Substitutions in a minibinder against a bacterial histidine phosphatase family protein

The target was a histidine phosphatase family protein from bacteria.

Target sequence: MPTILFVRHADIDVPPALGATNPPLNTAGQARATDLARVVGSAGVTAVFTSALTRTKQTVKPLATQLGLQPHEVPTPAELAQKMLAGALGPVVLVAGHSNTVPEMIAAFGVPSPIPPIGEREFDNLYVVTVGGPGPATVVRLKYGEASTTGA

Starting binder sequence: NREEEREVQILIAAFGKPYGVAYARRLAKEFRKQYAELGGNIDAVLDSIGFEMPEKQRALRRFLRAYRRRNQ

A model of the two together, with the target as the first chain:
Amino acid sequence: MPTILFVRHADIDVPPALGATNPPLNTAGQARATDLARVVGSAGVTAVFTSALTRTKQTVKPLATQLGLQPHEVPTPAELAQKMLAGALGPVVLVAGHSNTVPEMIAAFGVPSPIPPIGEREFDNLYVVTVGGPGPATVVRLKYGEASTTGA
Amino acid sequence: NREEEREVQILIAAFGKPYGVAYARRLAKEFRKQYAELGGNIDAVLDSIGFEMPEKQRALRRFLRAYRRRNQ
């Protein structure tokens, strides 16, 4: 069954430094990107997707380098599903997105219940989504790396 | 500068409590600058920033729309 691994981009400063319109990962975020490569590096990932923004690209860079993959901009959920079910992307892909787009994309795959909102300082979720089985798509939420602060 | 202050109050309402009023005031200056640098394209400013939460996105859009109206 095709599997999509979703993460929000790793840690950035909150609030961002003024003048930073495309904030990069901070030191904790760079460490989390390395943790991601270790955690998912043996999962059989054959394609890696990001948004156009620096923080998502930096989040996947260690994994992509380890696997010899070139990241691509994430397509629409419908296009991603079509390619996965057709076997075009292999059995496991990873998508690095944002606190607003990751829940939207997961919901677009037909997961029955929405995942909880992702907090502003919450960077430590790994969502395992399976599609193409006899029932609806499923999601499992895992935590990885250093625990994010639970902030209001 | 009453119109400028009313615009800044939009950002203070959304950003002042979590990050401080001084930060929100500096943010107003920064977003006016980015708006001008991006040719008055509000969506381009919103797409590039590190504020992903919907309420902050809405506040920034409202702020930039008010700024645009004042400069018409």
């Amino acid at each position: 069954m095709p599997t999509i691994l979703f993460v929000r981009h790793a840690d950035i400063d909150v609030p961002p430094a003024l003048g930073a319109t495309n904030p990069p990962l901070n030191t904790a975020g760079q460490a989390r990107a390395t943790d991601l490569a270790r955690v998912v590096g043996s999962a059989g990932v054959t394609a890696v997707f990001t948004s156009a923004l620096t923080r998502t690209k930096q989040t996947v860079k260690p994994l992509a380098t380890q696997l010899g993959l070139q990241p691509h901009e994430v397509p629409t959920p419908a296009e991603l599903a079509q390619k996965m079910l057709a076997g075009a992307l292999g059995p496991v892909v990873l998508v690095a997105g944002h606190s607003n787009t990751v829940p939207e994309m997961i919901a677009a795959f037909g997961v029955p219940s929405p995942i909880p909102p992702i907090g502003e300082r919450e960077f430590d979720n790994l969502y395992v989504v399976t599609v193409g089985g006899p029932g609806p798509a499923t999601v499992v939420r895992l935590k990885y790396g250093e625990a994010s602060t639970t902030g209001a | 500068n009453r119109e400028e202050e009313r615009e800044v109050q939009i950002l203070i309402a959304a950003f002042g409590k979590p990050y401080g009023v001084a930060y929100a005031r500096r943010l107003a200056k920064e977003f006016r600058k980015q708006y001008a640098e991006l040719g008055g394209n509000i969506d381009a400013v919103l797409d590039s920033i590190g504020f992903e939460m919907p309420e902050k996105q809405r506040a920034l859009r409202r702020f930039l729309r008010a700024y645009r109206r004042r400069n018409q």

All structures and changes in binding described here were computed predictions, not measurements.

1. With Y23->P, binding was expected to decrease sharply relative to the starting design, the first incumbent. In the binder's second helix, Y23 had rested against target P15 and L18 and hydrogen-bonded to the backbone of target P16. The proline variant could not be placed reliably on the target. Proline lacks both the aromatic ring and the hydroxyl, and it may also have distorted the helix. The substitution was dropped.

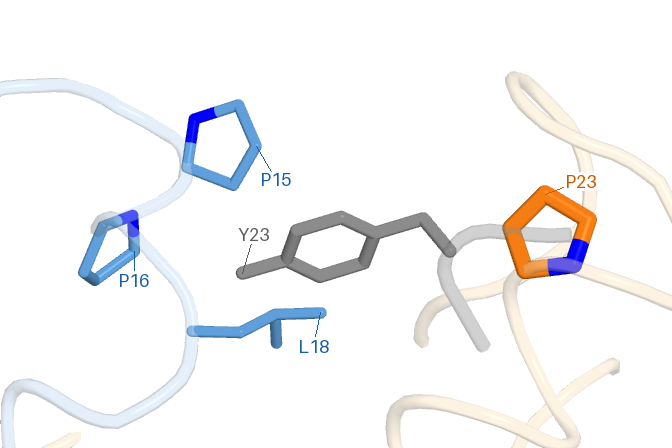
Y23->P laid onto the earlier design's pose, with the old side chain in gray, the new one in orange and target P15, P16 and L18 in blue. Only one of the repeated predictions is pictured each time, with dashes for its possible hydrogen bonds; the text follows the consensus of the predictions, so the two can differ.

2. The binder with R2->E was predicted to bind about as avidly as the incumbent. Position 2 lay in the binder's first helix, where neither arginine nor glutamate made a lasting contact with the target. Reversing a charge probably mattered little this far from the interface, and R2 stayed.

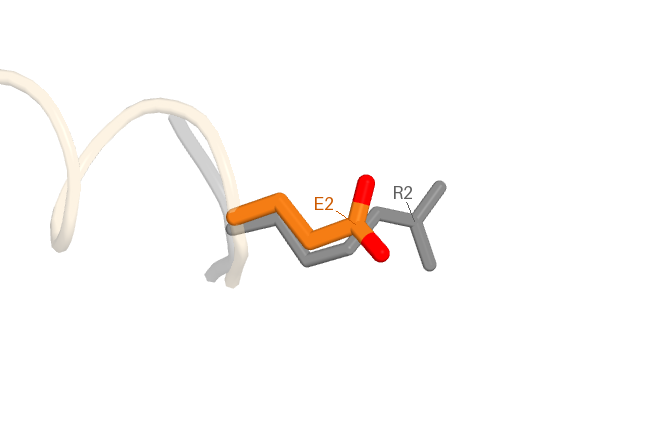
R2->E, with no target residue close enough to be drawn.

3. This step tried M53->H, and modelled binding dropped. M53, in the loop between the binder's third and fourth helices, had lain against target E120. With histidine there was no dependable bound arrangement to inspect. A flexible methionine can follow the carbon portion of a glutamate side chain, which a shorter, rigid ring may have done less well. The incumbent stood.

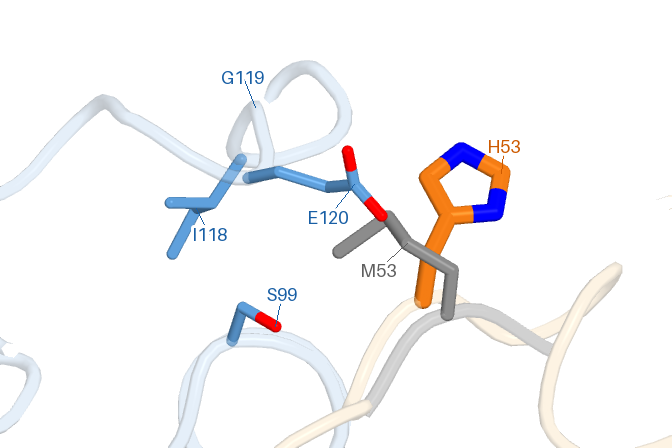
M53->H beside target S99, I118, G119 and E120.

4. Once I49->S was introduced, binding was expected to increase relative to the incumbent. In the binder's third helix, I49 had formed a hydrogen bond through its backbone to target R55. Serine lacked that bond and only grazed target P16 and P23, so the contacts did not explain the gain. A small polar residue may simply have been easier to accommodate than a branched hydrophobic one. This variant became the incumbent.

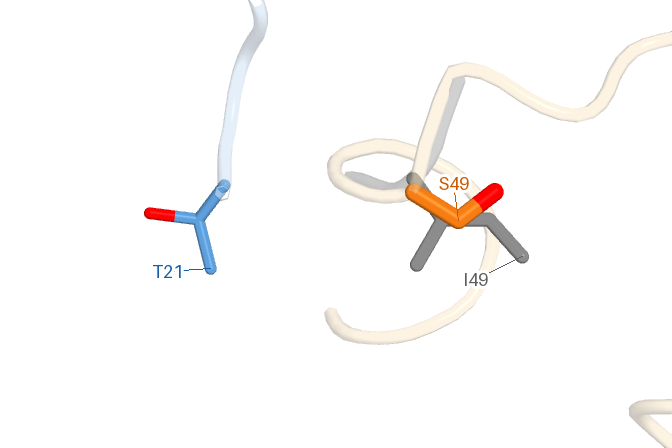
I49->S beside target T21.

5. The binder with E52->Q was predicted to bind less avidly than the incumbent. From the binder's loop, E52 had formed salt bridges with target R8 and R55 and hydrogen bonds with target H9, H98 and S99, while nestling against both histidines. Glutamine still touched H98, bonded to S99 through its own backbone and reached target N100, but the salt bridges were gone. A new bond from the backbone of binder S49 to target R55 did not compensate. Because glutamine is close to glutamate in size but neutral, the comparison suggested that this arginine-lined pocket favored a negative charge. E52 was retained.

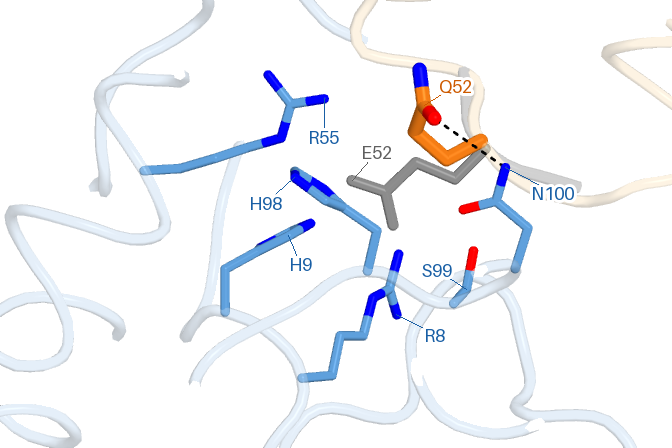
E52->Q among target R8, H9, R55, H98, S99 and N100.

6. F51->T was tried next, and computed binding fell. F51, in the same binder loop, had leaned on target P15 and P16, whose rings offered a nonpolar surface. The threonine variant had no trustworthy placement on the target. Threonine was plausibly too small or too polar to cover that surface, and it was not kept.

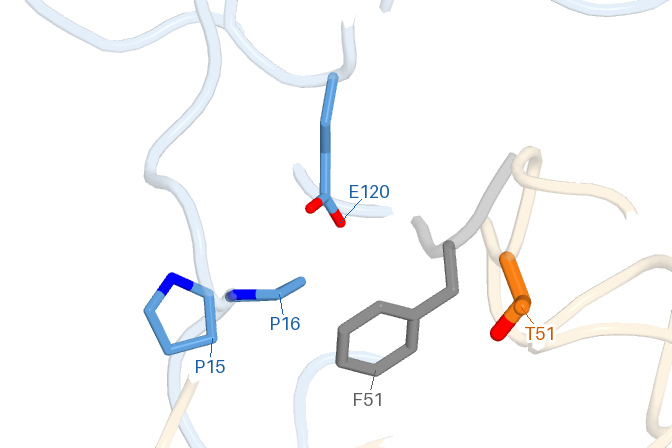
F51->T near target P15, P16 and E120.

7. With M53->K, binding was expected to decrease relative to the incumbent. A lysine near target E120 might have been expected to form a salt bridge, but it hydrogen-bonded to the backbone of target I118 instead, and methionine's contact with E120 was lost. Together with the histidine result, this suggested that nonpolar packing suited the position better than a polar or charged group. M53 remained.

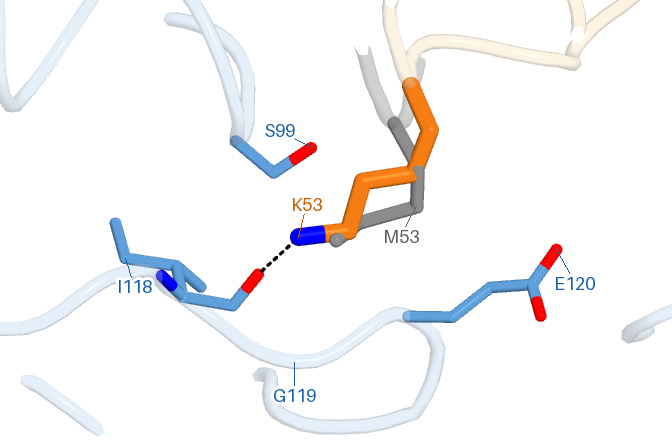
M53->K beside target S99, I118, G119 and E120.

8. The binder with Y19->L was predicted to hold the target less tightly than the incumbent did. Y19, in the loop before the binder's second helix, had touched target P15 and hydrogen-bonded to target E120. Leucine preserved only the P15 contact. Elsewhere, binder L27 lost touch with target L18, while the backbones of binder S48 and S49 gained bonds to target R55. Loss of the tyrosine hydroxyl was a likely cause of the decline, though these wider shifts may have contributed. The incumbent was unchanged.

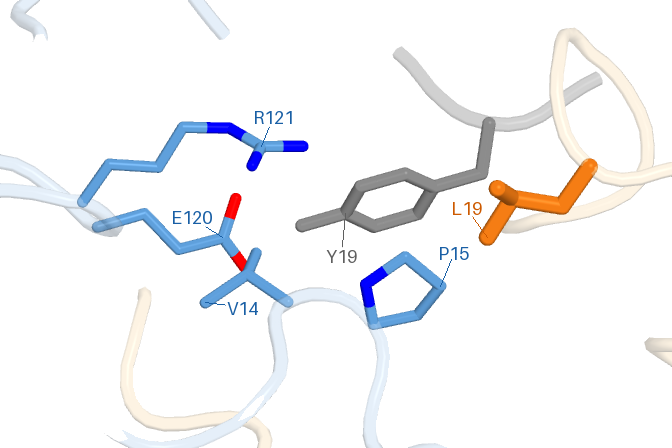
Y19->L near target V14, P15, E120 and R121.

9. This step tried L27->M, and modelled binding rose. In the binder's second helix, L27 had sat against target L18, which methionine only brushed. Meanwhile, binder D47 gained a contact with target L53. The lighter local contact did not account for the improvement, but the more flexible side chain may have let the binder settle differently. M27 was carried forward alongside S49.

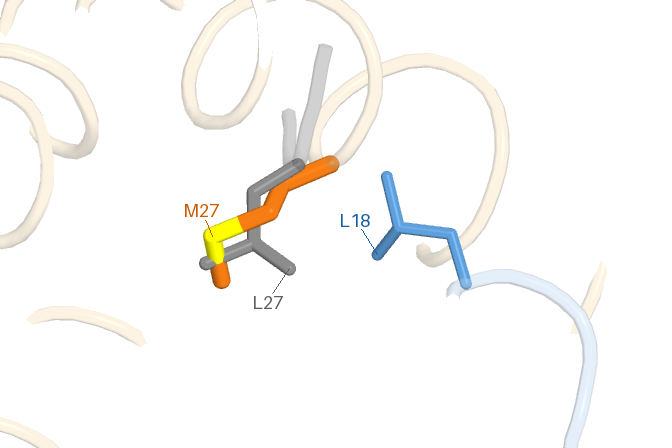
L27->M beside target L18.

10. Once K56->G was introduced, binding was expected to weaken relative to the incumbent. K56, in the binder's fourth helix, had lain alongside target E120. Glycine made no persistent target contact, and the contact between binder D47 and target L53 also disappeared. Removing the side chain probably cost packing and a positive charge near E120, and glycine may have loosened the helix as well. K56 stayed.

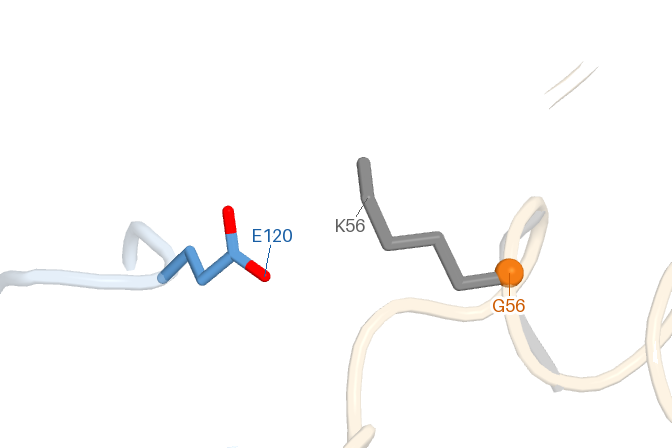
K56->G beside target E120.

11. The binder with both Y23->D and E52->D was predicted to bind far less avidly than the incumbent. Binder Y23 had engaged target P15, P16 and L18, and binder E52 had occupied the pocket around target R8 and R55. The variant's position on the target was too uncertain to assign contacts. Aspartate at 23 would put a charge against a nonpolar patch, while aspartate at 52 would keep the charge but shorten its reach by a carbon. Their effects could not be separated, and both were discarded.

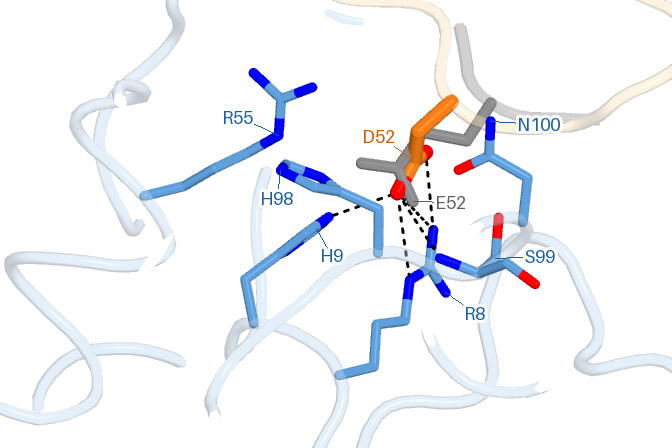
E52->D among target R8, H9, R55, H98, S99 and N100.

12. E30->T was tried, and computed binding held roughly steady. In the binder's second helix, E30 had rested on target G19, whereas threonine made only glancing contact with target L18 and G19. The glutamate had formed no salt bridge with the target, which may explain why its charge was dispensable. The incumbent was not replaced.

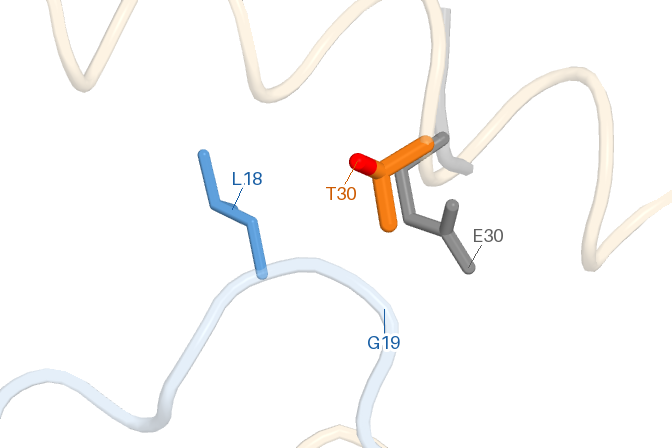
E30->T near target L18 and G19.

13. With Y23->I, binding was expected to fall far below that of the incumbent. Isoleucine kept no stable contact with the target, losing tyrosine's packing against target P15 and L18 and its bond to the P16 backbone. Binder Q34 gained a hydrogen bond to the backbone of target A20, which did not make up the difference. Isoleucine is hydrophobic and fits a helix much better than proline, so the losses at this position pointed toward a need for tyrosine's reach, ring and hydroxyl. Y23 was retained.

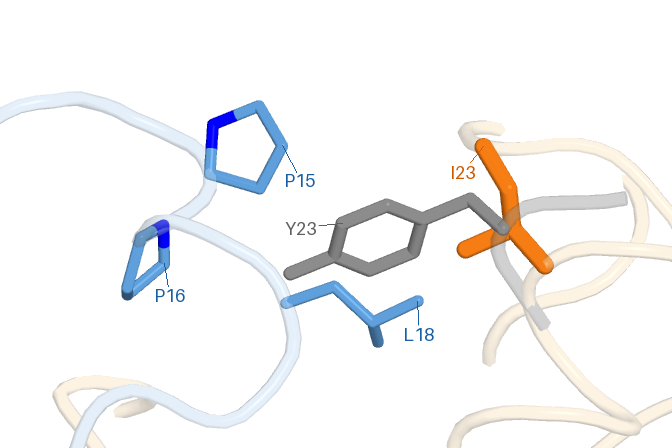
Y23->I beside target P15, P16 and L18.

14. The binder with E30->P was predicted to bind more avidly than the incumbent. Proline lay against target G19 just as glutamate had, so the contacts offered no clear explanation. Since threonine had made little difference, removing the charge was unlikely to be the whole reason. Proline often disrupts helices, but here its compact ring may have fitted the exposed backbone of the target's glycine, or bent the binder's second helix usefully. P30 joined the incumbent.

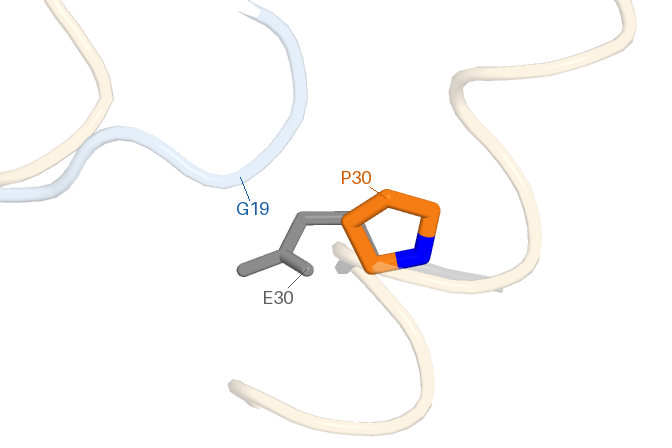
E30->P beside target G19.

15. This step tried Y19->L together with M53->Q, and modelled binding dropped steeply. Binder L19 again touched target P15 without tyrosine's hydrogen bond to target E120. Binder Q53 kept methionine's contact with E120 and added a bond to the backbone of target I118, while binder K56 gained a salt bridge to E120. New polar contacts thus did not guarantee a better prediction, perhaps because polar groups must shed water to form them. Y19->L had been unfavorable alone, but glutamine's share of the loss was not isolated. Neither was kept.

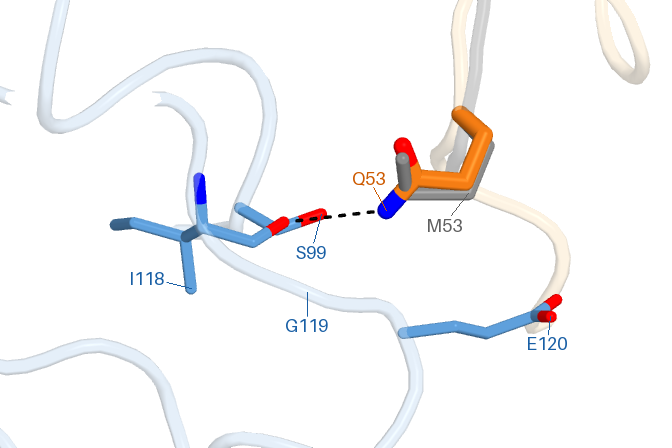
M53->Q beside target S99, I118, G119 and E120.

16. Once S48->N and F51->I were introduced together, binding was expected to increase relative to the incumbent. In the binder's third helix, N48 preserved serine's backbone-to-backbone hydrogen bond with target N22 and also settled against that residue. In the binder's loop, I51 kept phenylalanine's contact with target P16 but not with P15. Binder K56 gained a salt bridge to target E120, and binder Q57 a hydrogen bond to target N100. Isoleucine's wholly nonpolar side chain may have suited P16 better than threonine's had, though neither substitution could be credited alone. Both were carried forward.

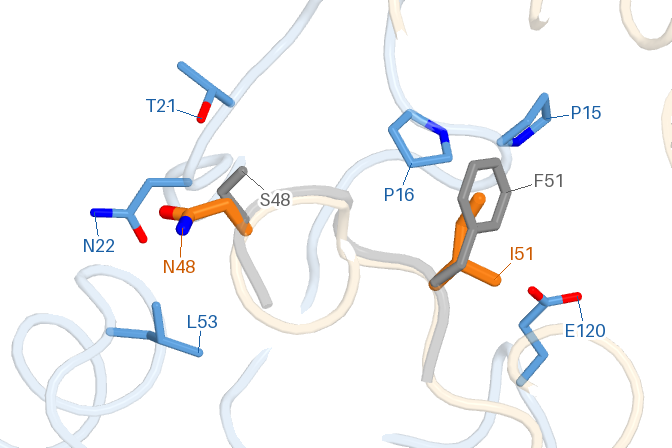
S48->N and F51->I near target P15, P16, T21, N22, L53 and E120.

17. The binder with Y19->R and E52->Q was predicted to bind much less avidly than the incumbent. Binder Y19 had contacted target P15 and E120, and binder E52 had paired with target R8 and R55. No reliable complex emerged for the variant. Neutralizing position 52 had already been unfavorable alone, and arginine may have been a poor replacement for the tyrosine ring despite the acidic E120 nearby. Its separate effect remained unknown, and the incumbent stood.

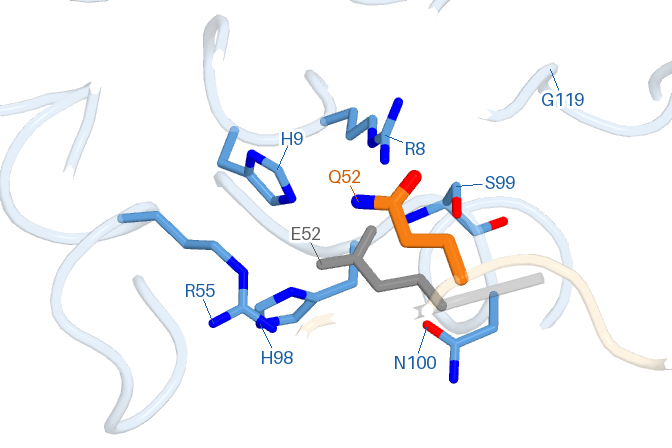
E52->Q laid onto the earlier design's pose, among target R8, H9, R55, H98, S99 and N100.

The best design overall came from step 16 and carried L27->M, E30->P, S48->N, I49->S and F51->I. It was predicted to bind far better than the starting design, and its interface was modelled with confidence.

Final binder sequence: NREEEREVQILIAAFGKPYGVAYARRMAKPFRKQYAELGGNIDAVLDNSGIEMPEKQRALRRFLRAYRRRNQ

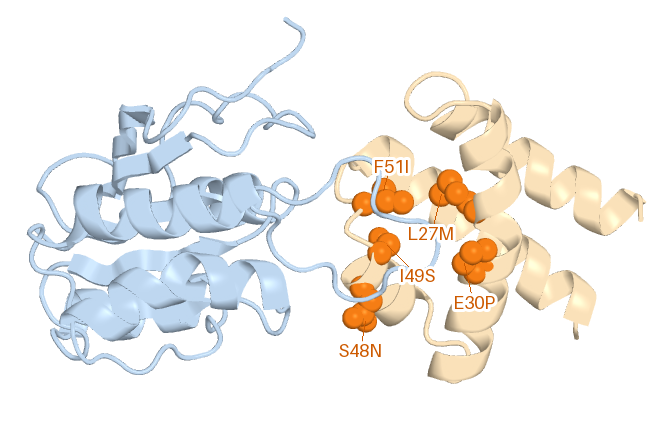
The whole final complex, with the target in pale blue, the binder in pale orange and the side chains that differ from the start as orange spheres.

The predictions favored keeping the binder's central contacts: a negatively charged E52 in the target pocket of R8, H9, R55, H98 and S99, and tyrosines that combined packing with hydrogen bonding. Y23 served this role against target P15, P16 and L18, and Y19 against target P15 and E120. Beside E120, they also favored the binder's flexible, nonpolar M53 and its long, positive K56.

The predicted gains came around those anchors, with methionine at binder position 27, proline at 30, a small serine at 49, and asparagine at 48 paired with a nonpolar isoleucine at 51. The predictions argued against replacing either tyrosine, neutralizing E52, putting histidine or lysine at 53, shrinking position 51 to a polar threonine, or stripping the side chain from K56.